The surface that the binder covers on this Bacteroidota N-acetyltransferase consists of a β-strand near the N-terminus and parts of the helices and loops around it.

The target's sequence: MALLDTLVYEFQKEDFLISTDKSKLDTSVILPFLSTQSYWAENIPLDIIERSIQNSFTFGVYHHQTQIGFARVITDFATYGYLGDVFILSDYRGQGLSKWLMDCIFNQIPELQGFRRWTLATADAHGLYEQYGFTNLARPERMMEKVNFTKY

The starting design, a 92-residue minibinder: MLRIKVIGNIKLFNAVFKAVRKVAEKYDIYKILMRVDLIDPENPSATFSVRGKNLSKEELEKMGEEVLKEAEKIIKEKGYPPPKSLEWEVVD

Predicted complex (target, then binder):
Amino acid sequence: MALLDTLVYEFQKEDFLISTDKSKLDTSVILPFLSTQSYWAENIPLDIIERSIQNSFTFGVYHHQTQIGFARVITDFATYGYLGDVFILSDYRGQGLSKWLMDCIFNQIPELQGFRRWTLATADAHGLYEQYGFTNLARPERMMEKVNFTKY
Amino acid sequence: MLRIKVIGNIKLFNAVFKAVRKVAEKYDIYKILMRVDLIDPENPSATFSVRGKNLSKEELEKMGEEVLKEAEKIIKEKGYPPPKSLEWEVVD
Repeated sequence: MALLDTLVYEFQKEDFLISTDKSKLDTSVILPFLSTQSYWAENIPLDIIERSIQNSFTFGVYHHQTQIGFARVITDFATYGYLGDVFILSDYRGQGLSKWLMDCIFNQIPELQGFRRWTLATADAHGLYEQYGFTNLARPERMMEKVNFTKY
Repeated sequence: MLRIKVIGNIKLFNAVFKAVRKVAEKYDIYKILMRVDLIDPENPSATFSVRGKNLSKEELEKMGEEVLKEAEKIIKEKGYPPPKSLEWEVVD
């Protein structure tokens, strides 16, 4: 894991940058979106966001030097990835940024290749993720969850 | 800091990066940055910036030559087209 902690990827296209450099992440962008605009992380405290970032593989999306999007991968870098907390700020949607972000995640990061399985949860972006091989669960009865709380 | 730059077919970027990572294992490296630049679609490029602790200029130069050698080996093994450019430099 030590060498993986040292790896940073950046992808530049026009005035947009996708970067895995956690030092570029702006929690003043991430916190309001997750806490108030997401259905999955309502009222999430900043310290929980920070801890999740520290323990995940993250992607920031930037216009010039301003963060406008985010994605987070929970993974062992070997067998499994969970994709979560994906957003592009509304003023920047409709420009192909979500598709480019997915391309970076699923096609451009060697440490994220070769997993047996990826999972995610989405309310309304099925069409996007289907382009990258996601489908509804083949055996949903084999997936269980333990819900400890529904609000932060 | 050691900087390696490849210009050419996008397939080369991961091969060069694999070479960078393999060579870096021999040294006390704390950061590797891969930056892909697609602004010119006819000449896509990737730059790999390697930062190590207590590495002399001579050690960084040796790393640069080792990376080129390993990258050429991987490119040949994979049957990829040759790069338009594959170079290194040591920068402050």

Every structure here is computed, and each effect on binding comes from a calculated assessment of the interface rather than an experiment. Each trial mutates the best design so far, called the incumbent.

Trial 1 makes R21G in the binder's first helix. The starting design cannot be placed reliably on the target, so the arginine's partners are unknown. Predicted binding goes down. The variant's placement is equally uncertain, though glycine may loosen the helix.

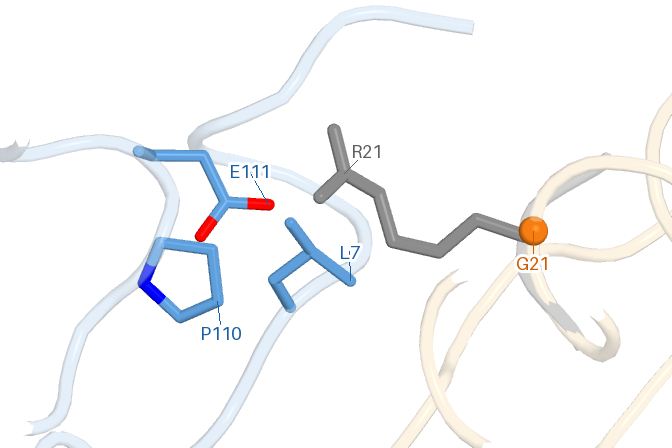
R21G near target L7, P110 and E111, with the old side chain gray, the new one orange and target residues blue. In every panel, a dashed line is a polar contact in that particular model; the description keeps to bonds found in a majority of the models.

Trial 2 makes I29K in a binder loop, where the isoleucine likewise has no assignable contacts. The mutation presumably makes the binder inferior to the incumbent. No dependable complex emerges to explain why.

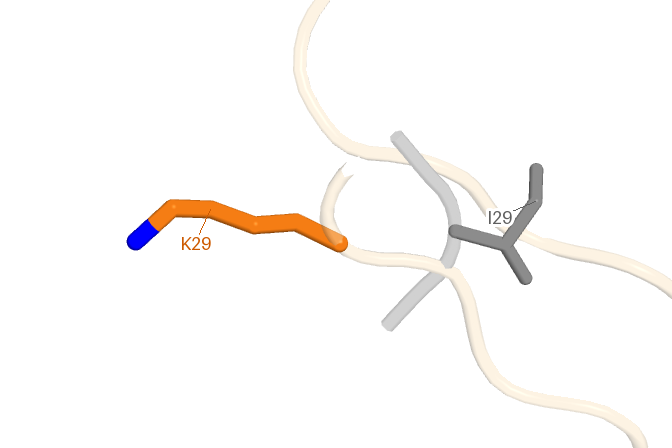
I29K, with no target residue near enough to be drawn.

Trial 3 makes V36P in the binder's second strand, replacing a valine whose partners are also unresolved. In this model, the binder appears no better or worse. Proline usually suits strands poorly, but a design that remains undocked may have little to lose.

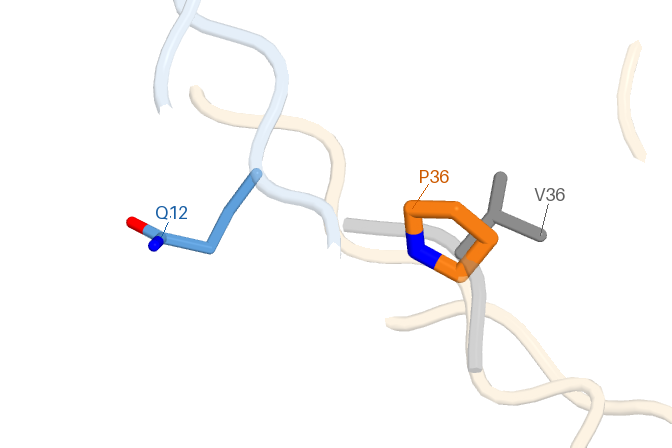
V36P near target Q12, with the old binder laid onto the new pose.

Trial 4 returns to the unplaced arginine of the first helix with R21K. Predicted binding goes up, and the variant becomes the incumbent. The binder now settles with its second strand paired along the target's strand, and its K21 forms a salt bridge with target E111. Since the charge is unchanged, lysine's slimmer tip may simply fit better.

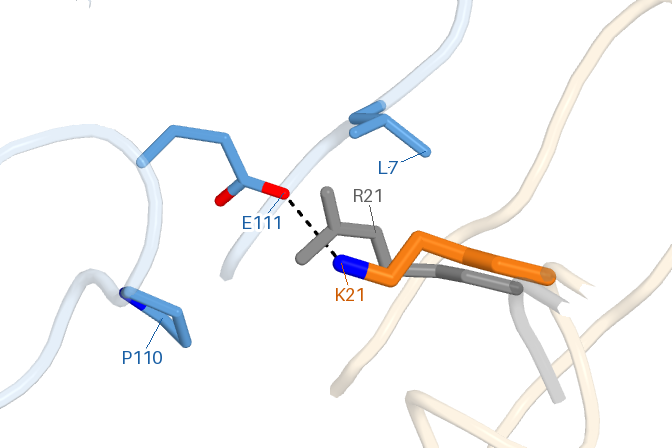
R21K near target L7, P110 and E111.

Trial 5 combines Y30L and V36L in the second strand. Binder Y30 grazes target T6, while V36 rests against target F11 and shares backbone hydrogen bonds with target E10 and Q12. The pair presumably makes the binder far inferior to the incumbent. The complex is no longer well defined. Leucine favors strands less than β-branched valine does, but either mutation could be responsible.

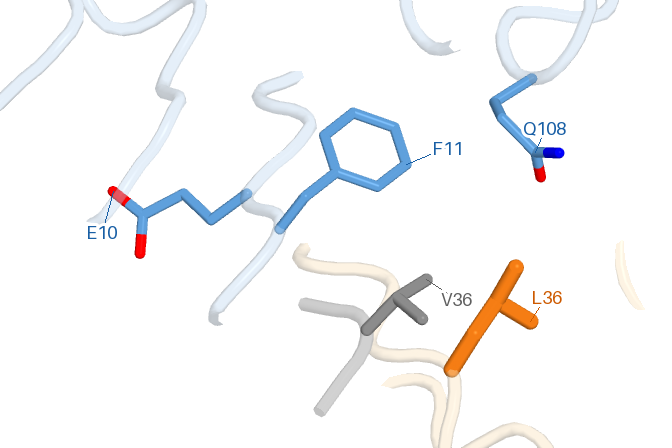
V36L near target E10, F11 and Q108.

Trial 6 makes M34I and D37L. Binder M34 pairs through its backbone with target V8 and E10 and lies against Y9, while binder D37 just reaches target Q12. The modelled binder appears worse at binding. Its placement becomes uncertain, perhaps because isoleucine lacks methionine's flexible reach or because leucine suits the polar neighborhood of Q12 poorly.

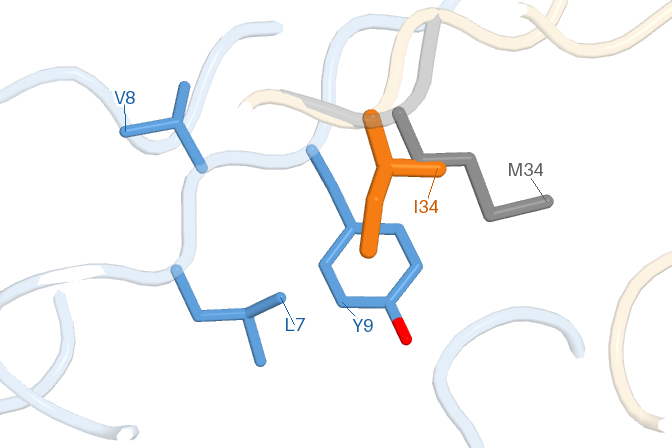
M34I near target L7, V8 and Y9.

Trial 7 makes I10E in the first helix and I39S in the loop after the second strand. Binder I10 brushes target Q108, and I39 leans on target Q12. Predicted binding rises sharply, and both mutations are carried forward. Binder S39 hydrogen-bonds to the backbone of target E14, binder E10 lightly meets target N107 and Q108, and binder D37 settles against Q12, although the K21 salt bridge is lost. Polar side chains probably suit these polar surroundings better, but their shares of the gain cannot be separated.

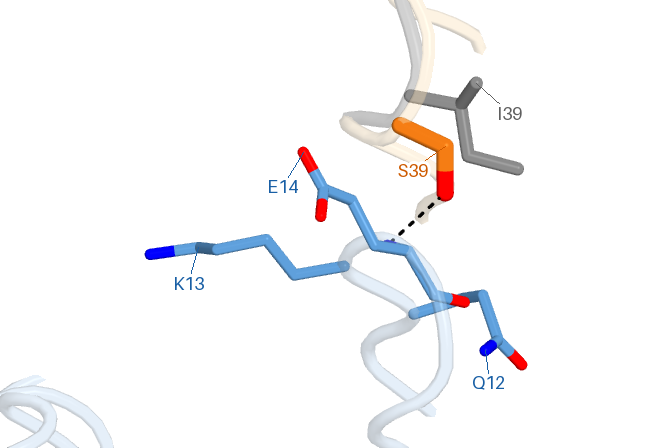
I39S near target Q12, K13 and E14.

Trial 8 makes S39M, replacing the serine bonded to the backbone of target E14. The result is expected to be far inferior to the incumbent. Methionine lies against target Q12, as isoleucine did, and binder D37 loses its close contact there. The returning salt bridge between binder K21 and target E111 does not compensate, which suggests that a small hydrogen-bonding residue at position 39 matters more.

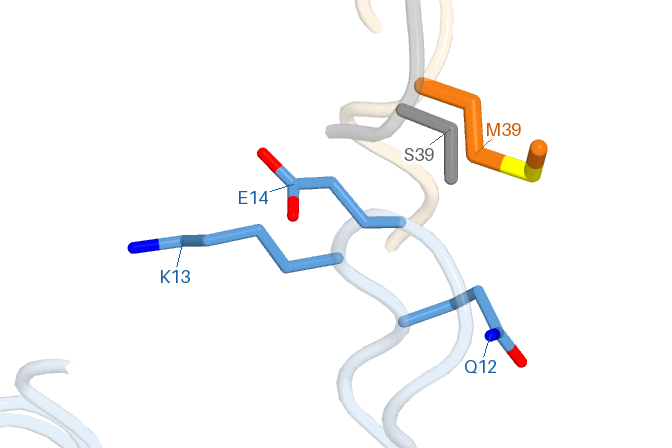
S39M near target Q12, K13 and E14.

Trial 9 makes L38I at a loop residue whose backbone bonds to that of target Q12. In this model, the binder appears better at binding, and it becomes the incumbent. Isoleucine keeps the backbone pairing and adds contact with target K13, while binder S39 nestles against E14. Branching closer to the backbone may help seat the loop.

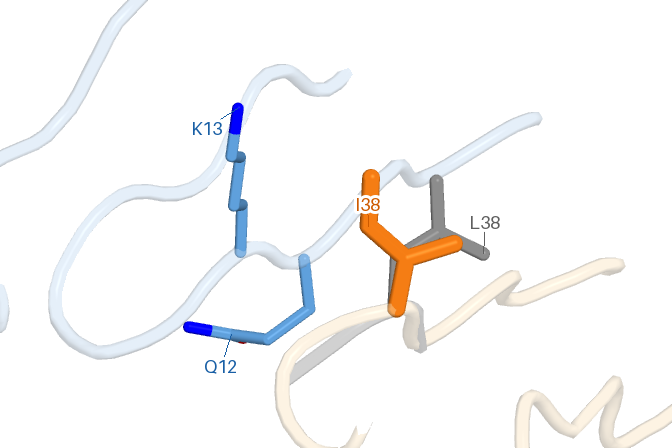
L38I near target Q12 and K13.

Trial 10 combines K31Q and M34Y. Binder K31 skims target T6, V8 and D21, and M34 lies in the paired strand against target Y9. Predicted binding goes down. Tyrosine preserves the methionine's contacts, whereas glutamine no longer reaches D21. A lost attraction to that aspartate could be the cause, as could the bulk of the ring.

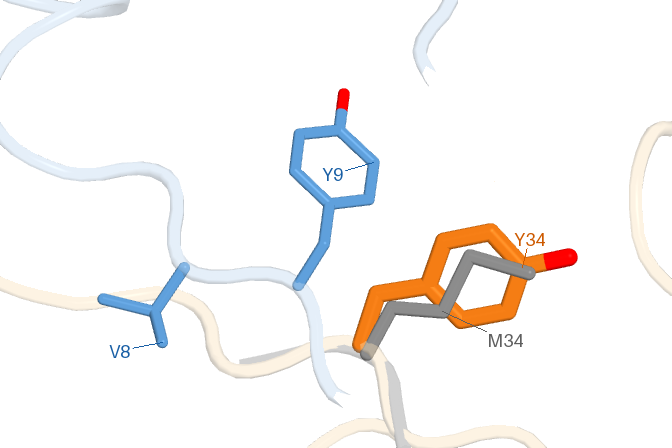
M34Y near target V8 and Y9.

Trial 11 makes Y30T, I32W and S39Y. Binder Y30 grazes target T6, I32 pairs with the backbone of target T6 and V8 while resting on L7, and S39 holds target E14. Together the mutations presumably make the binder far inferior. It loses any reliable placement. Large rings near both ends of the paired segment may obstruct docking, although no mutation is isolated.

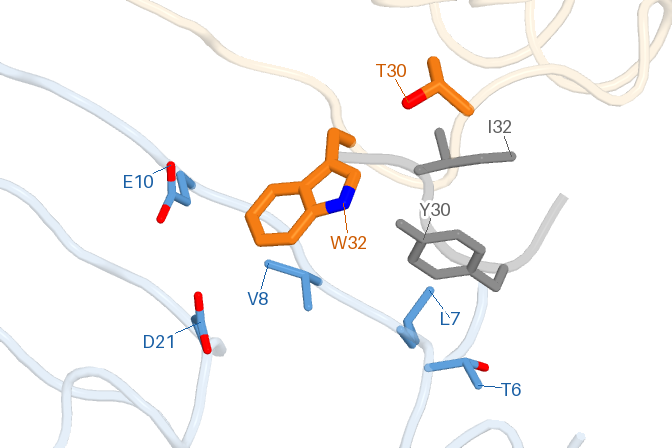
I32W and Y30T near target T6, L7, V8, E10 and D21.

Trial 12 makes R35K, where the binder's arginine lies against target E10 and forms a salt bridge with it. The modelled binder appears neither better nor worse, and the incumbent stays. Lysine keeps the contact without the bridge, so a long, positive side chain may be sufficient here.

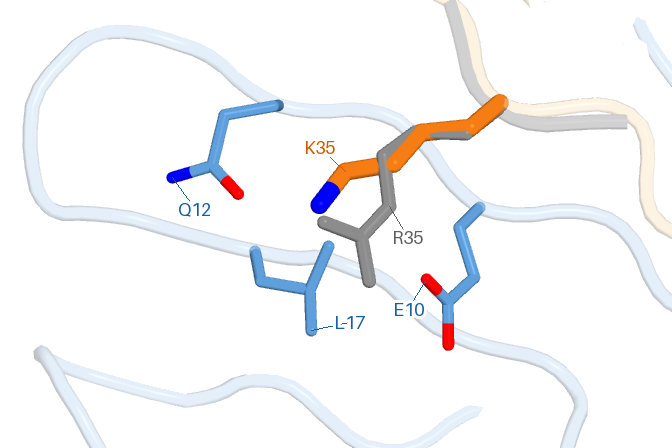
R35K near target E10, Q12 and L17.

Trial 13 makes E10S and I32W. In the incumbent, binder E10 hydrogen-bonds to target Q108, and I32 sits against target L7. Predicted binding falls steeply. Serine finds no lasting partner. Tryptophan retains the backbone pairing and the contact with L7, but binder F17 loses its own contact with that leucine. Crowding around L7, the missing hydrogen bond, or both may account for the fall.

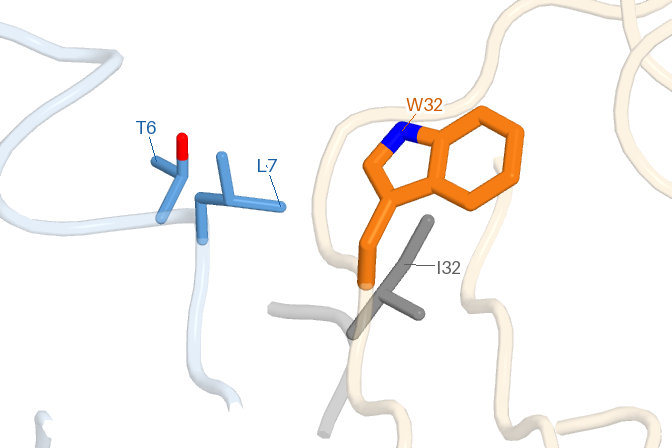
I32W near target T6 and L7.

Trial 14 makes K31T, replacing the lysine that skims target T6, V8 and D21. The mutation presumably makes the binder inferior to the incumbent. Threonine retains only a faint contact with T6. Like glutamine earlier, it gives up the charge and the approach to D21, suggesting that even this loose attraction is useful.

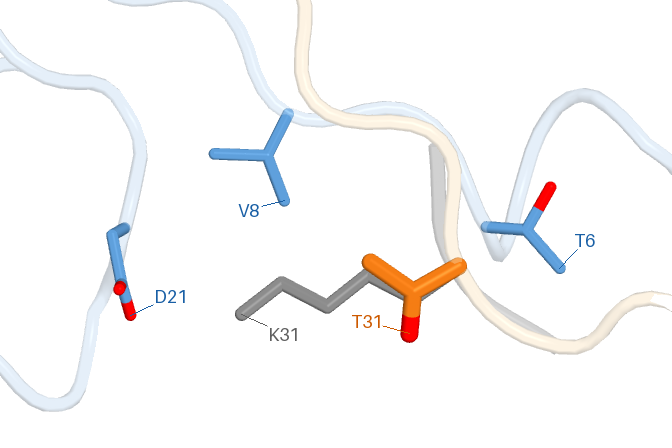
K31T near target T6, V8 and D21.

Trial 15 combines F17L, V50I and E59D. Binder F17, in the first helix, lies against target L7 and Y9, while V50 in the third strand and E59 in the second helix have no persistent target partners. In this model, the binder appears better at binding, and all three mutations are kept. L17 adds target P110 to the phenylalanine's contacts, and binder K21 regains its salt bridge with E111. Since I50 and D59 still make no lasting contact, a better fit of leucine is plausible, but they may contribute through the fold.

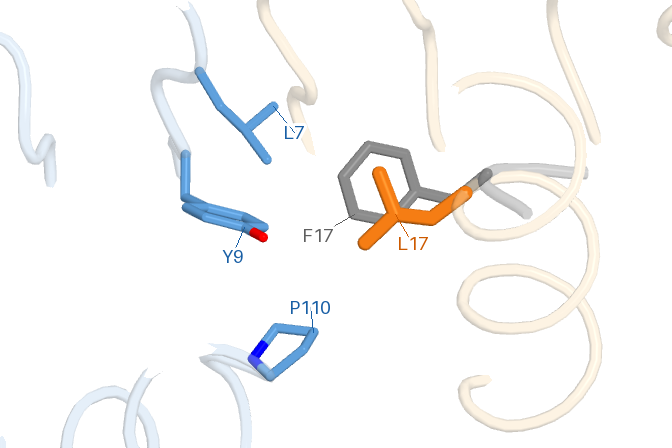
F17L near target L7, Y9 and P110.

Trial 16 makes L17F, Y30I and P81K. Binder L17 meets target L7, Y9 and P110, Y30 grazes target T6, and the loop residue P81 has no regular partner. Predicted binding goes down. Binder I30 brushes target D5 and T6, K31 moves against target V8, and K81 stays unengaged. The P110 contact and the K21 salt bridge both disappear as phenylalanine returns, which supports a preference for leucine without proving it.

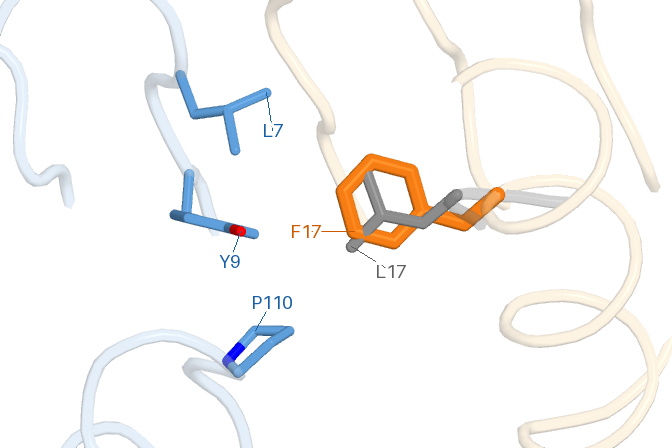
L17F near target L7, Y9 and P110.

The best design overall is that of trial 15, carrying I10E, F17L, R21K, L38I, I39S, V50I and E59D. It is predicted to bind far better than the start, through a confidently modelled interface.

Its sequence: MLRIKVIGNEKLFNAVLKAVKKVAEKYDIYKILMRVDISDPENPSATFSIRGKNLSKEDLEKMGEEVLKEAEKIIKEKGYPPPKSLEWEVVD

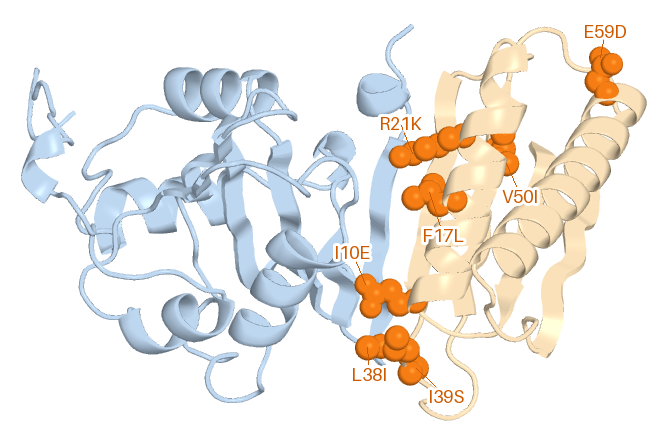
The whole final complex, with the target pale blue, the binder pale orange and the side chains that differ from the start as orange spheres.

The predictions favor a binder that extends the target's sheet, with the backbones of binder positions 32, 34, 36 and 38 pairing along target T6 to Q12. Their preferred side chains are moderately sized and nonpolar: isoleucine against target L7, methionine against Y9, valine against F11 and isoleucine against K13. Long, positive side chains suit binder positions 31 and 35, near target D21 and E10, and position 39 favors a small residue such as serine that can bond to the backbone of target E14.

On the binder's helix, the favored combination is glutamate at 10 for target Q108, leucine at 17 for the patch of L7, Y9 and P110, and lysine at 21 for E111, although the first two are only tested alongside other mutations. The predictions argue against a large nonpolar residue at 39, glycine at 21 and a short neutral residue at 31. Less certainly, they also disfavor aromatic rings at 17, 32 and 34, and the replacement of binder Y30.